Scientist: The target is acyl carrier protein MbtL from Mycobacteriales.

Target sequence: MSTEVAEKLEKILRGELAVSANEITRDKLLIDDLGLDSVGFALGLVLIEEQFGVTLTEDQLLVCDSFGDLVDIVSAGQATASSEATSALAE

Starting minibinder: PPDVAADVAEIARLLREVARDLDAGGSPRHDGFGLLRVLLVVARQSRGLRRQLVRELLAEYRRRGRRSDADNVRWAIREIMRFVEENIEPLQ

Computed backbone of the complex, before any changes:
Amino acid sequence: MSTEVAEKLEKILRGELAVSANEITRDKLLIDDLGLDSVGFALGLVLIEEQFGVTLTEDQLLVCDSFGDLVDIVSAGQATASSEATSALAE
Amino acid sequence: PPDVAADVAEIARLLREVARDLDAGGSPRHDGFGLLRVLLVVARQSRGLRRQLVRELLAEYRRRGRRSDADNVRWAIREIMRFVEENIEPLQ
Repeated sequence: MSTEVAEKLEKILRGELAVSANEITRDKLLIDDLGLDSVGFALGLVLIEEQFGVTLTEDQLLVCDSFGDLVDIVSAGQATASSEATSALAE
Repeated sequence: PPDVAADVAEIARLLREVARDLDAGGSPRHDGFGLLRVLLVVARQSRGLRRQLVRELLAEYRRRGRRSDADNVRWAIREIMRFVEENIEPLQ
């Protein structure tokens, strides 16, 4: 689960957002270590939401600083999306 | 249900906030969230429209190759405004 999410996220960062770091580990900060700027950060998060088929809340995104945080919120968002589809939201 | 006029007005307000915060010396994280909020409002009209906008921005963003954060933010503001005028305002 997390490994597959992390692999997909790394491909997006490298392929779509031009991240060139040799090693992308959980502790790497998206901006300070991986070099995303304002536009890259915003576009990247939306692209990830679309590619994983999840809806990420602003609260989740506000705590997203590192690659590991990103892996965690995407993984949680996938679980929530499955749950919401099944529940059909009670009233 | 989405109100086109209300969403267009909200996008314009949010973009003006991004520009003000940029001029005040915002951080990449702060300015990035400002743009993200705009993109979330676009999705209220249509996720397809947001997807189209993001693809267009991303293609040119990669070609720009520049790392001036302020220049990229101002560029993104202009492109989003143009997109809204061409693709969202006509939905009224």

All structures and binding outcomes here are predicted, not measured.

What does L35M/L36I do to the binder in the first round?

Colleague: It ranks about level with the starting design, which stays. Met35 gives up target Val39 and only grazes Ala42, while Ile36 keeps target Leu45 and trades Leu61 for Phe41 and Ala42.

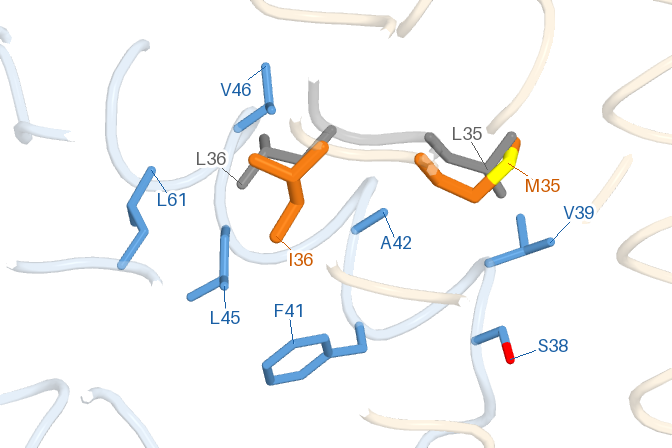
L35M/L36I near target Val39, Phe41 and Leu45, with old side chains gray, new ones orange and target residues blue. Here and below, any dashes link polar atoms that lie close in one sampled model; the description keeps to bonds found in a majority of the models.

Scientist: What about P28A/L39Y?

Colleague: Predicted affinity holds steady. Ala28 keeps proline's contact with target Ile31 and its backbone hydrogen bond to Ser38. The larger Tyr39 adds target Leu43 to Ala42 and Val46, without evident benefit.

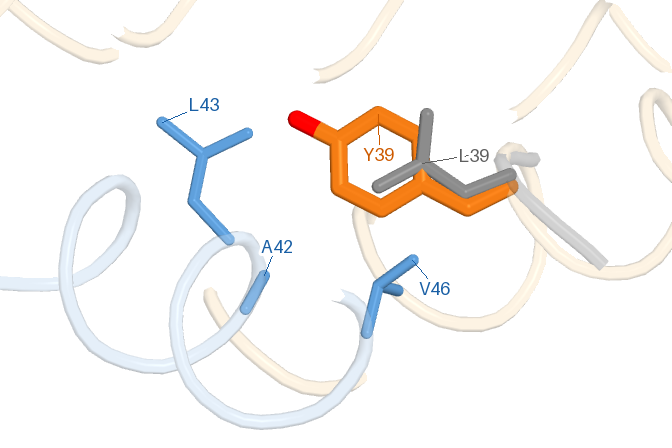
L39Y beside target Ala42, Leu43 and Val46.

Scientist: And R50D/N72W?

Colleague: That scores far below the start, and no reliable binding arrangement emerges. Arg50 had paired with target Glu49 and Glu50, which aspartate would probably repel. Tryptophan also replaces Asn72, a hydrogen-bond partner of target Asp37, so either change could be responsible.

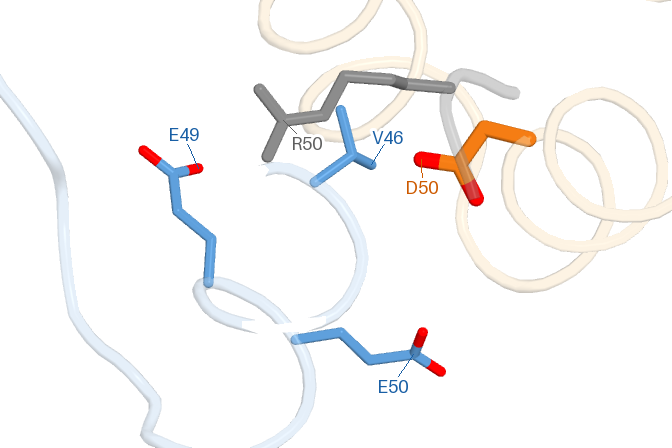
R50D with target Val46, Glu49 and Glu50.

Scientist: How does L57I fare?

Colleague: Its rank is essentially unchanged. Both side chains rest against target Leu43, which seems indifferent to where they branch.

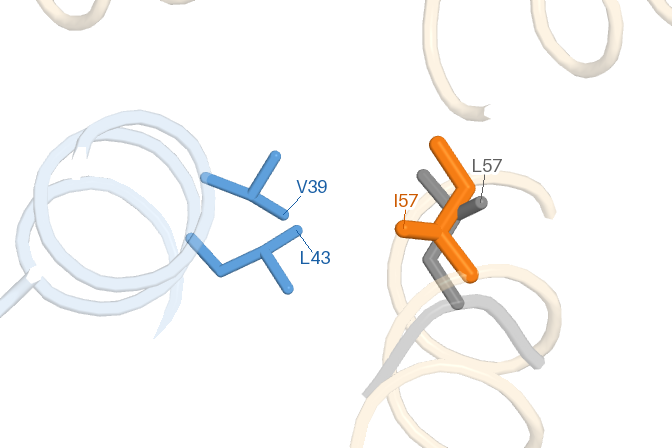
L57I near target Val39 and Leu43.

Scientist: What happens with L39M/R47H?

Colleague: It is predicted to bind about as well. Met39 keeps target Val46 and swaps Ala42 for Leu43. Binder positions 47 and 51 both lose their salt bridges to target Glu50, suggesting these are dispensable or offset by new nonpolar contacts.

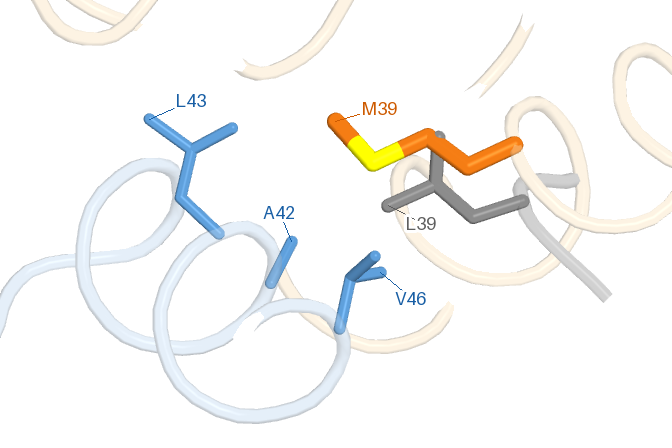
L39M alongside target Ala42, Leu43 and Val46.

Scientist: And R50K/L58R?

Colleague: Predicted affinity falls. Lys50 keeps target Glu50 but loses Glu49 and Val46. Arg58 bridges to target Glu16 and touches Leu47, but abandons Leu43, as does binder Val54. Uncovering that hydrophobic spot may be the cost, though neither change is tested alone.

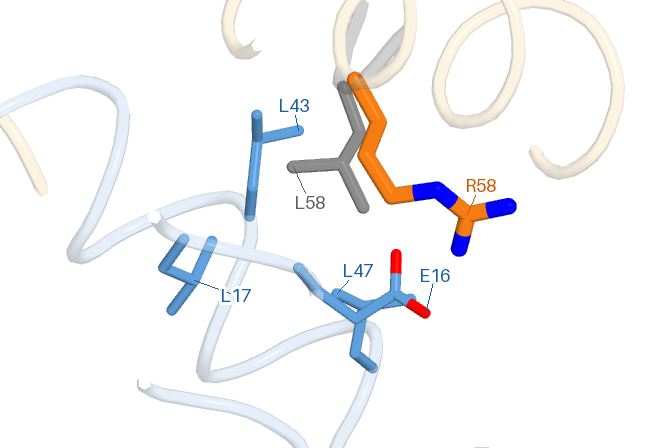
L58R among target Glu16, Leu43 and Leu47.

Scientist: What comes of L35E/L39Q?

Colleague: It ranks far worse, and the binder cannot be placed with confidence. Its two leucines had covered target Val39, Ala42 and Val46, a greasy patch that probably suits charged or polar replacements poorly.

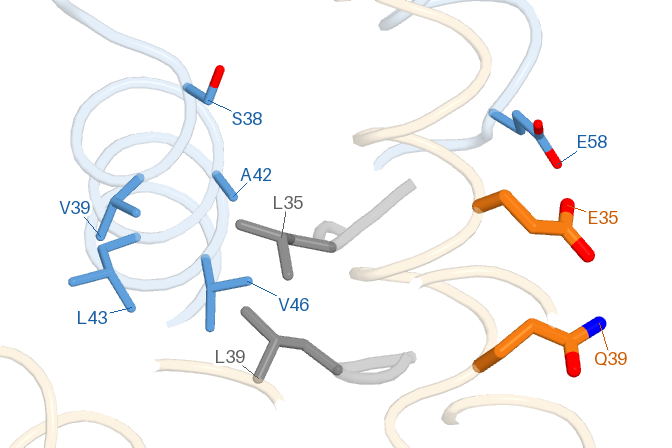
L35E/L39Q laid onto the earlier design's pose, near target Val39, Ala42 and Val46.

Scientist: What does R29K do?

Colleague: It scores above the start and becomes the best design so far. Like arginine, Lys29 pairs with target Asp65 and hydrogen-bonds to the backbone of Leu62. It also reaches the backbones of target Leu61 and Cys64, and leans on Phe41 instead of Ile31. Its compact charged tip may fit that cluster of carbonyls better.

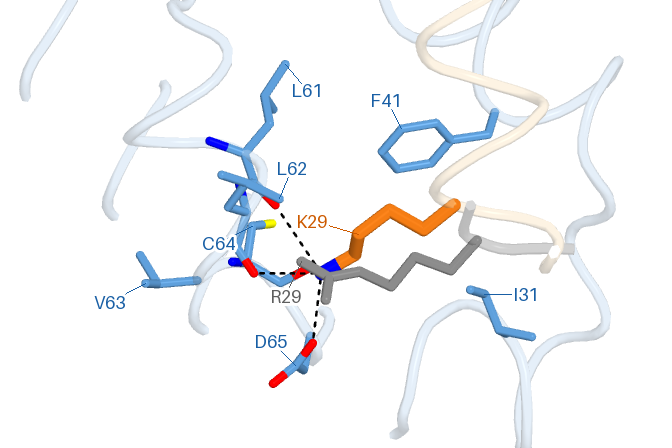
R29K with target Phe41, Leu61, Leu62, Cys64 and Asp65.

Scientist: Building on that, what about R37P?

Colleague: Predicted affinity falls sharply, so Arg37 stays. Its salt bridge to target Glu58 disappears with proline, which makes no lasting contact. Proline may also distort the binder's second helix, so the lost charge need not explain everything.

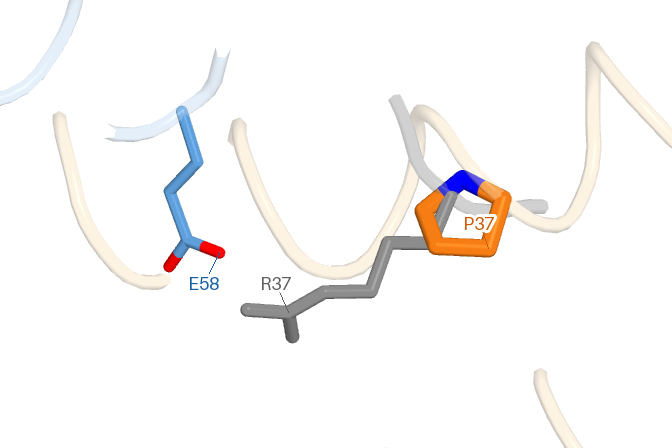
R37P opposite target Glu58.

Scientist: And P28I/D31I?

Colleague: This pair is predicted to bind better, and both changes carry forward. Ile28 preserves the contacts with target Ile31, Asp37 and Ser38. The binder's new Ile31 settles against target Ser38, which aspartate had only brushed. Removing a negative charge near an acidic target may help, but the credit cannot be divided.

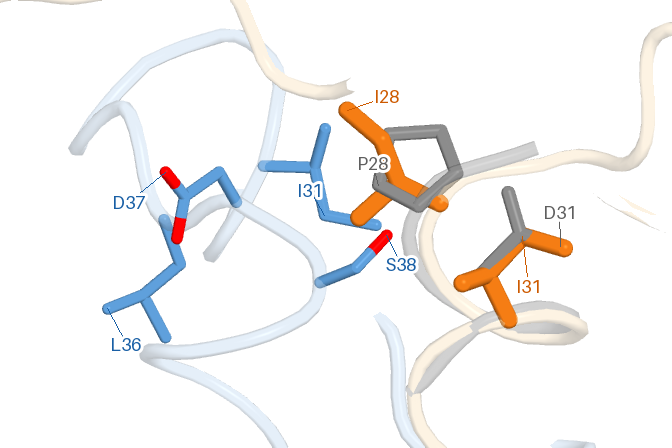
P28I/D31I beside target Ile31, Asp37 and Ser38.

Scientist: How does F33I/L40R compare?

Colleague: It ranks better, making it the best design so far. Ile33 loses target Phe41 but keeps Glu58, Leu61 and Leu62. Where Leu40 had no stable partner, Arg40 forms a salt bridge with target Glu49 and a hydrogen bond to the backbone of Leu56. Those links plausibly drive the gain, although the changes come together.

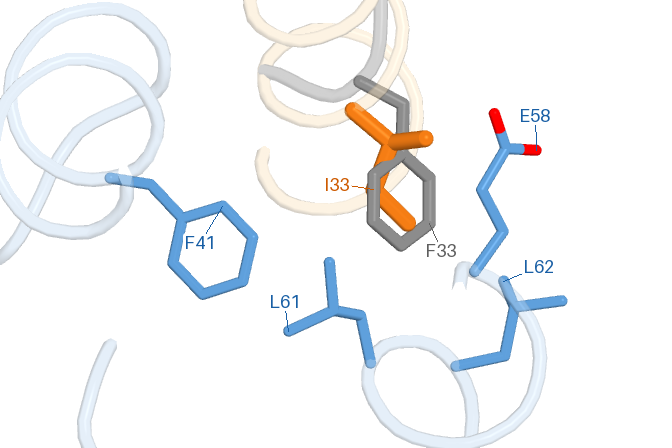
F33I near target Phe41, Glu58, Leu61 and Leu62.

Scientist: With those kept, what about K29R/R50Q?

Colleague: It scores about the same and is not adopted. Arg29 loses the backbone bond to target Cys64, and Gln50 keeps target Val46 without the Glu50 salt bridge. New contacts from binder Leu35 and Leu39 may compensate.

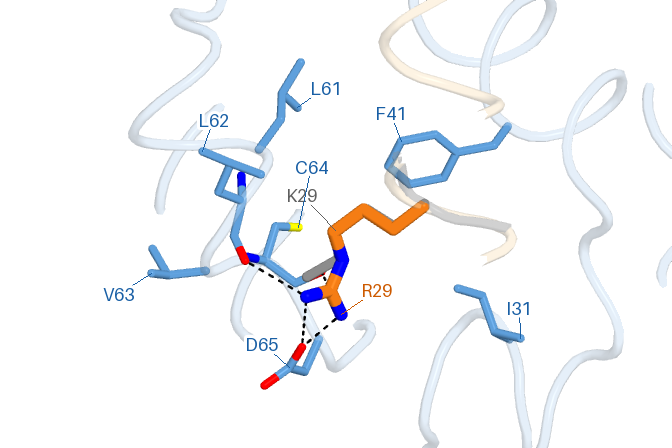
K29R beside target Leu62, Cys64 and Asp65.

Scientist: And K29W/R50K?

Colleague: That is predicted to bind worse. Trp29 lies against target Phe41, Leu61 and Leu62, but loses the Asp65 salt bridge and trades backbone bonds to Leu62 and Cys64 for a bond to Leu61. Lys50 retains arginine's partners, so suspicion falls on tryptophan, though binder Arg51 also loses its bridge to target Glu50.

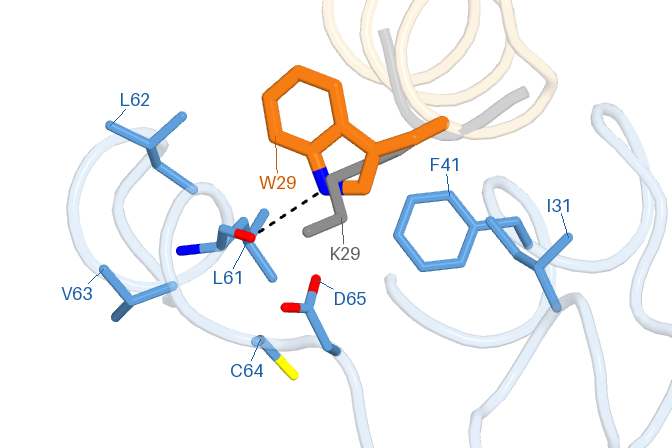
K29W among target Phe41, Leu61, Leu62 and Asp65.

Scientist: What does I31P/G32Q give?

Colleague: It scores below the best design so far. Pro31 nearly lets go of target Ser38, while Gln32 presses against target Ser38 and Phe41, which glycine only skimmed. Binder Lys29 loses its contact with that phenylalanine. Helix strain from proline or crowding from glutamine could be responsible.

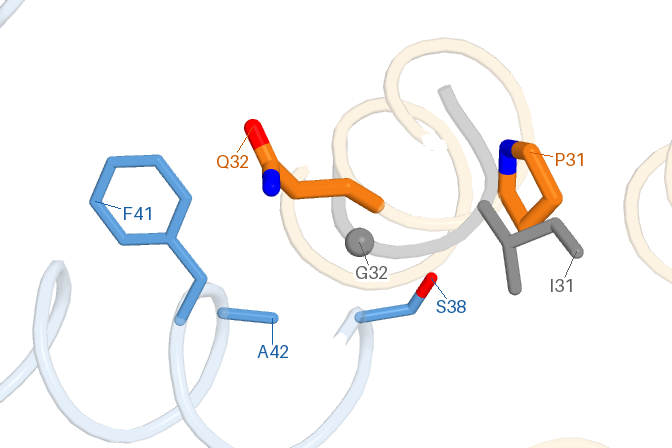
I31P/G32Q with target Ser38, Phe41 and Ala42.

Scientist: How about R47P?

Colleague: Predicted affinity hardly moves. Arg47 by now only grazes target Glu50, and proline finds no regular partner, so there seems little to lose.

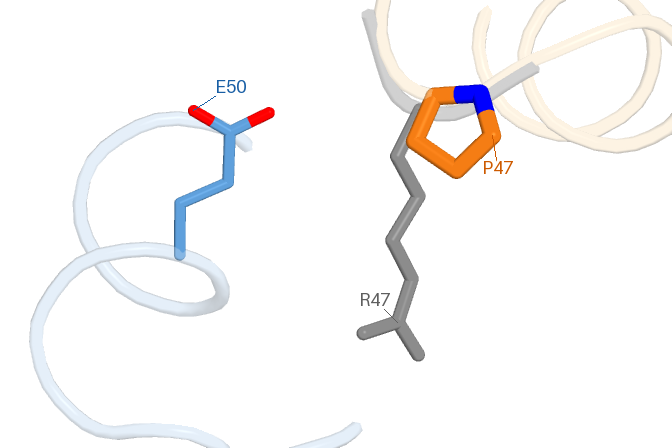
R47P near target Glu50.

Scientist: And I28M/R62E?

Colleague: It ranks about level. Met28 still meets target Ile31 and Asp37 and keeps its backbone bond to Ser38. Glu62 forfeits arginine's salt bridge and hydrogen bond to target Glu16. The contacts don't explain why that charge reversal costs so little.

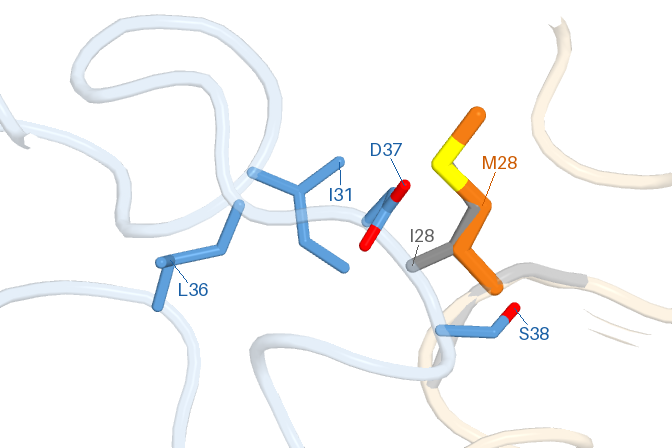
I28M beside target Ile31, Asp37 and Ser38.

Scientist: What happens with L39I/R50K?

Colleague: Predicted binding is much the same. Both positions still touch target Val46, and Lys50 maintains the bridge to target Glu50. This tolerance suggests that the earlier losses involving R50K owe more to its companion changes.

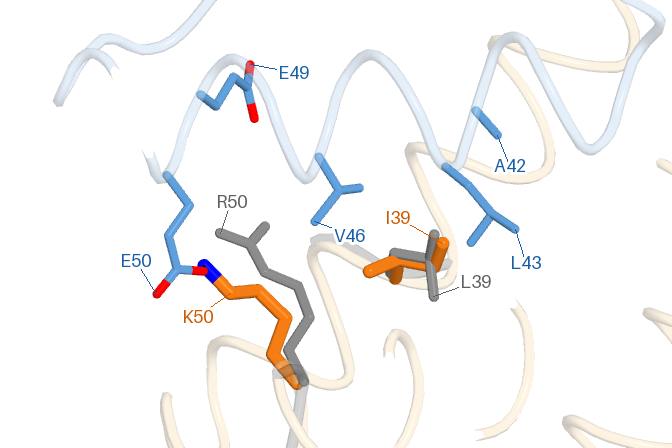
L39I/R50K near target Val46, Glu49 and Glu50.

Scientist: And K29R/D69E?

Colleague: It scores on a par with the best design so far. Arg29 again loses target Cys64, while Glu69 keeps the hydrogen bonds to target Ser38 and remains near the like-charged Asp37. Lysine's earlier advantage doesn't show in this pairing.

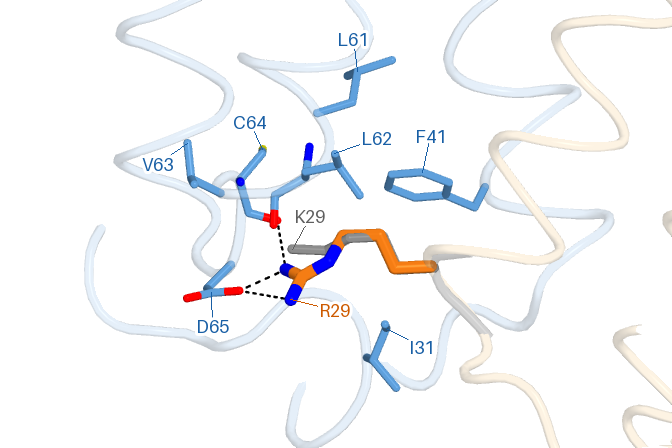
K29R with target Phe41, Leu62, Cys64 and Asp65.

Scientist: What about G32A/R50Q?

Colleague: The ranking barely shifts, so neither change is kept. Ala32 makes fuller contact than glycine with target Ser38 and Phe41, but binder Lys29 loses that phenylalanine. Gln50 again holds target Val46 without a salt bridge.

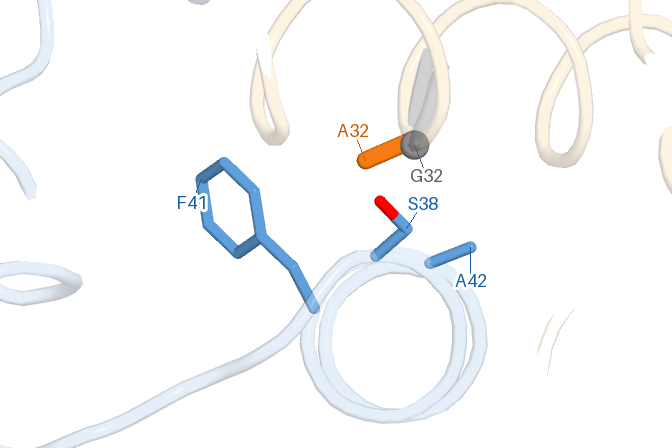
G32A beside target Ser38, Phe41 and Ala42.

Scientist: Which design is best overall?

Colleague: The one carrying P28I/R29K/D31I/F33I/L40R. It ranks far better than the start, with a confidently predicted interface.

Final sequence: PPDVAADVAEIARLLREVARDLDAGGSIKHIGIGLLRVLRVVARQSRGLRRQLVRELLAEYRRRGRRSDADNVRWAIREIMRFVEENIEPLQ

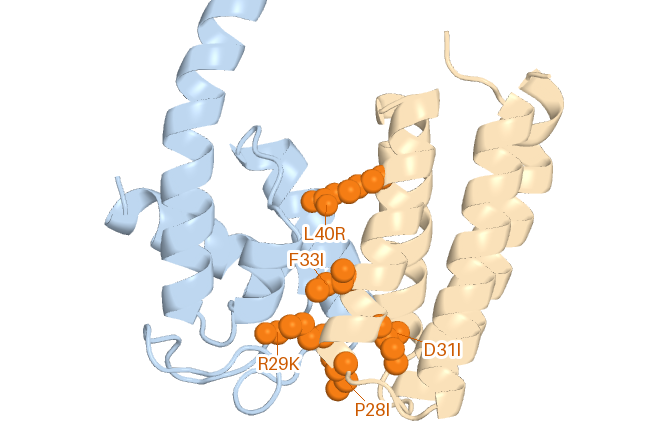
The final complex, with the target pale blue, the binder pale orange and side chains that differ from the start as orange spheres.

Scientist: So what does this target want from a binder?

Colleague: The predictions favor a hydrophobic center bordered by positive charges. Binder positions 35, 36, 39, 54, 57 and 58 supply nonpolar side chains to the target helix spanning Val39 to Leu47, and several hydrophobic swaps are tolerated. Isoleucines at binder positions 28, 31 and 33 extend the coverage to target Ile31, Ser38, Leu61 and Leu62. Binder Tyr61, Asp69 and Asn72 provide hydrogen bonds around target Asp37 and Ser38.

At the border, the favored pairings are binder Lys29 with target Asp65 and nearby backbone carbonyls, binder Arg37 with target Glu58, and probably binder Arg40 with target Glu49. Salt bridges from binder positions 47, 50 and 62 appear more negotiable.

The predictions argue against proline at binder position 37. Less certainly, because they come in pairs, they also disfavor polar or charged residues at 35, 39 and 58, aspartate at 50, tryptophan at 29 or 72, and proline at 31 with glutamine at 32.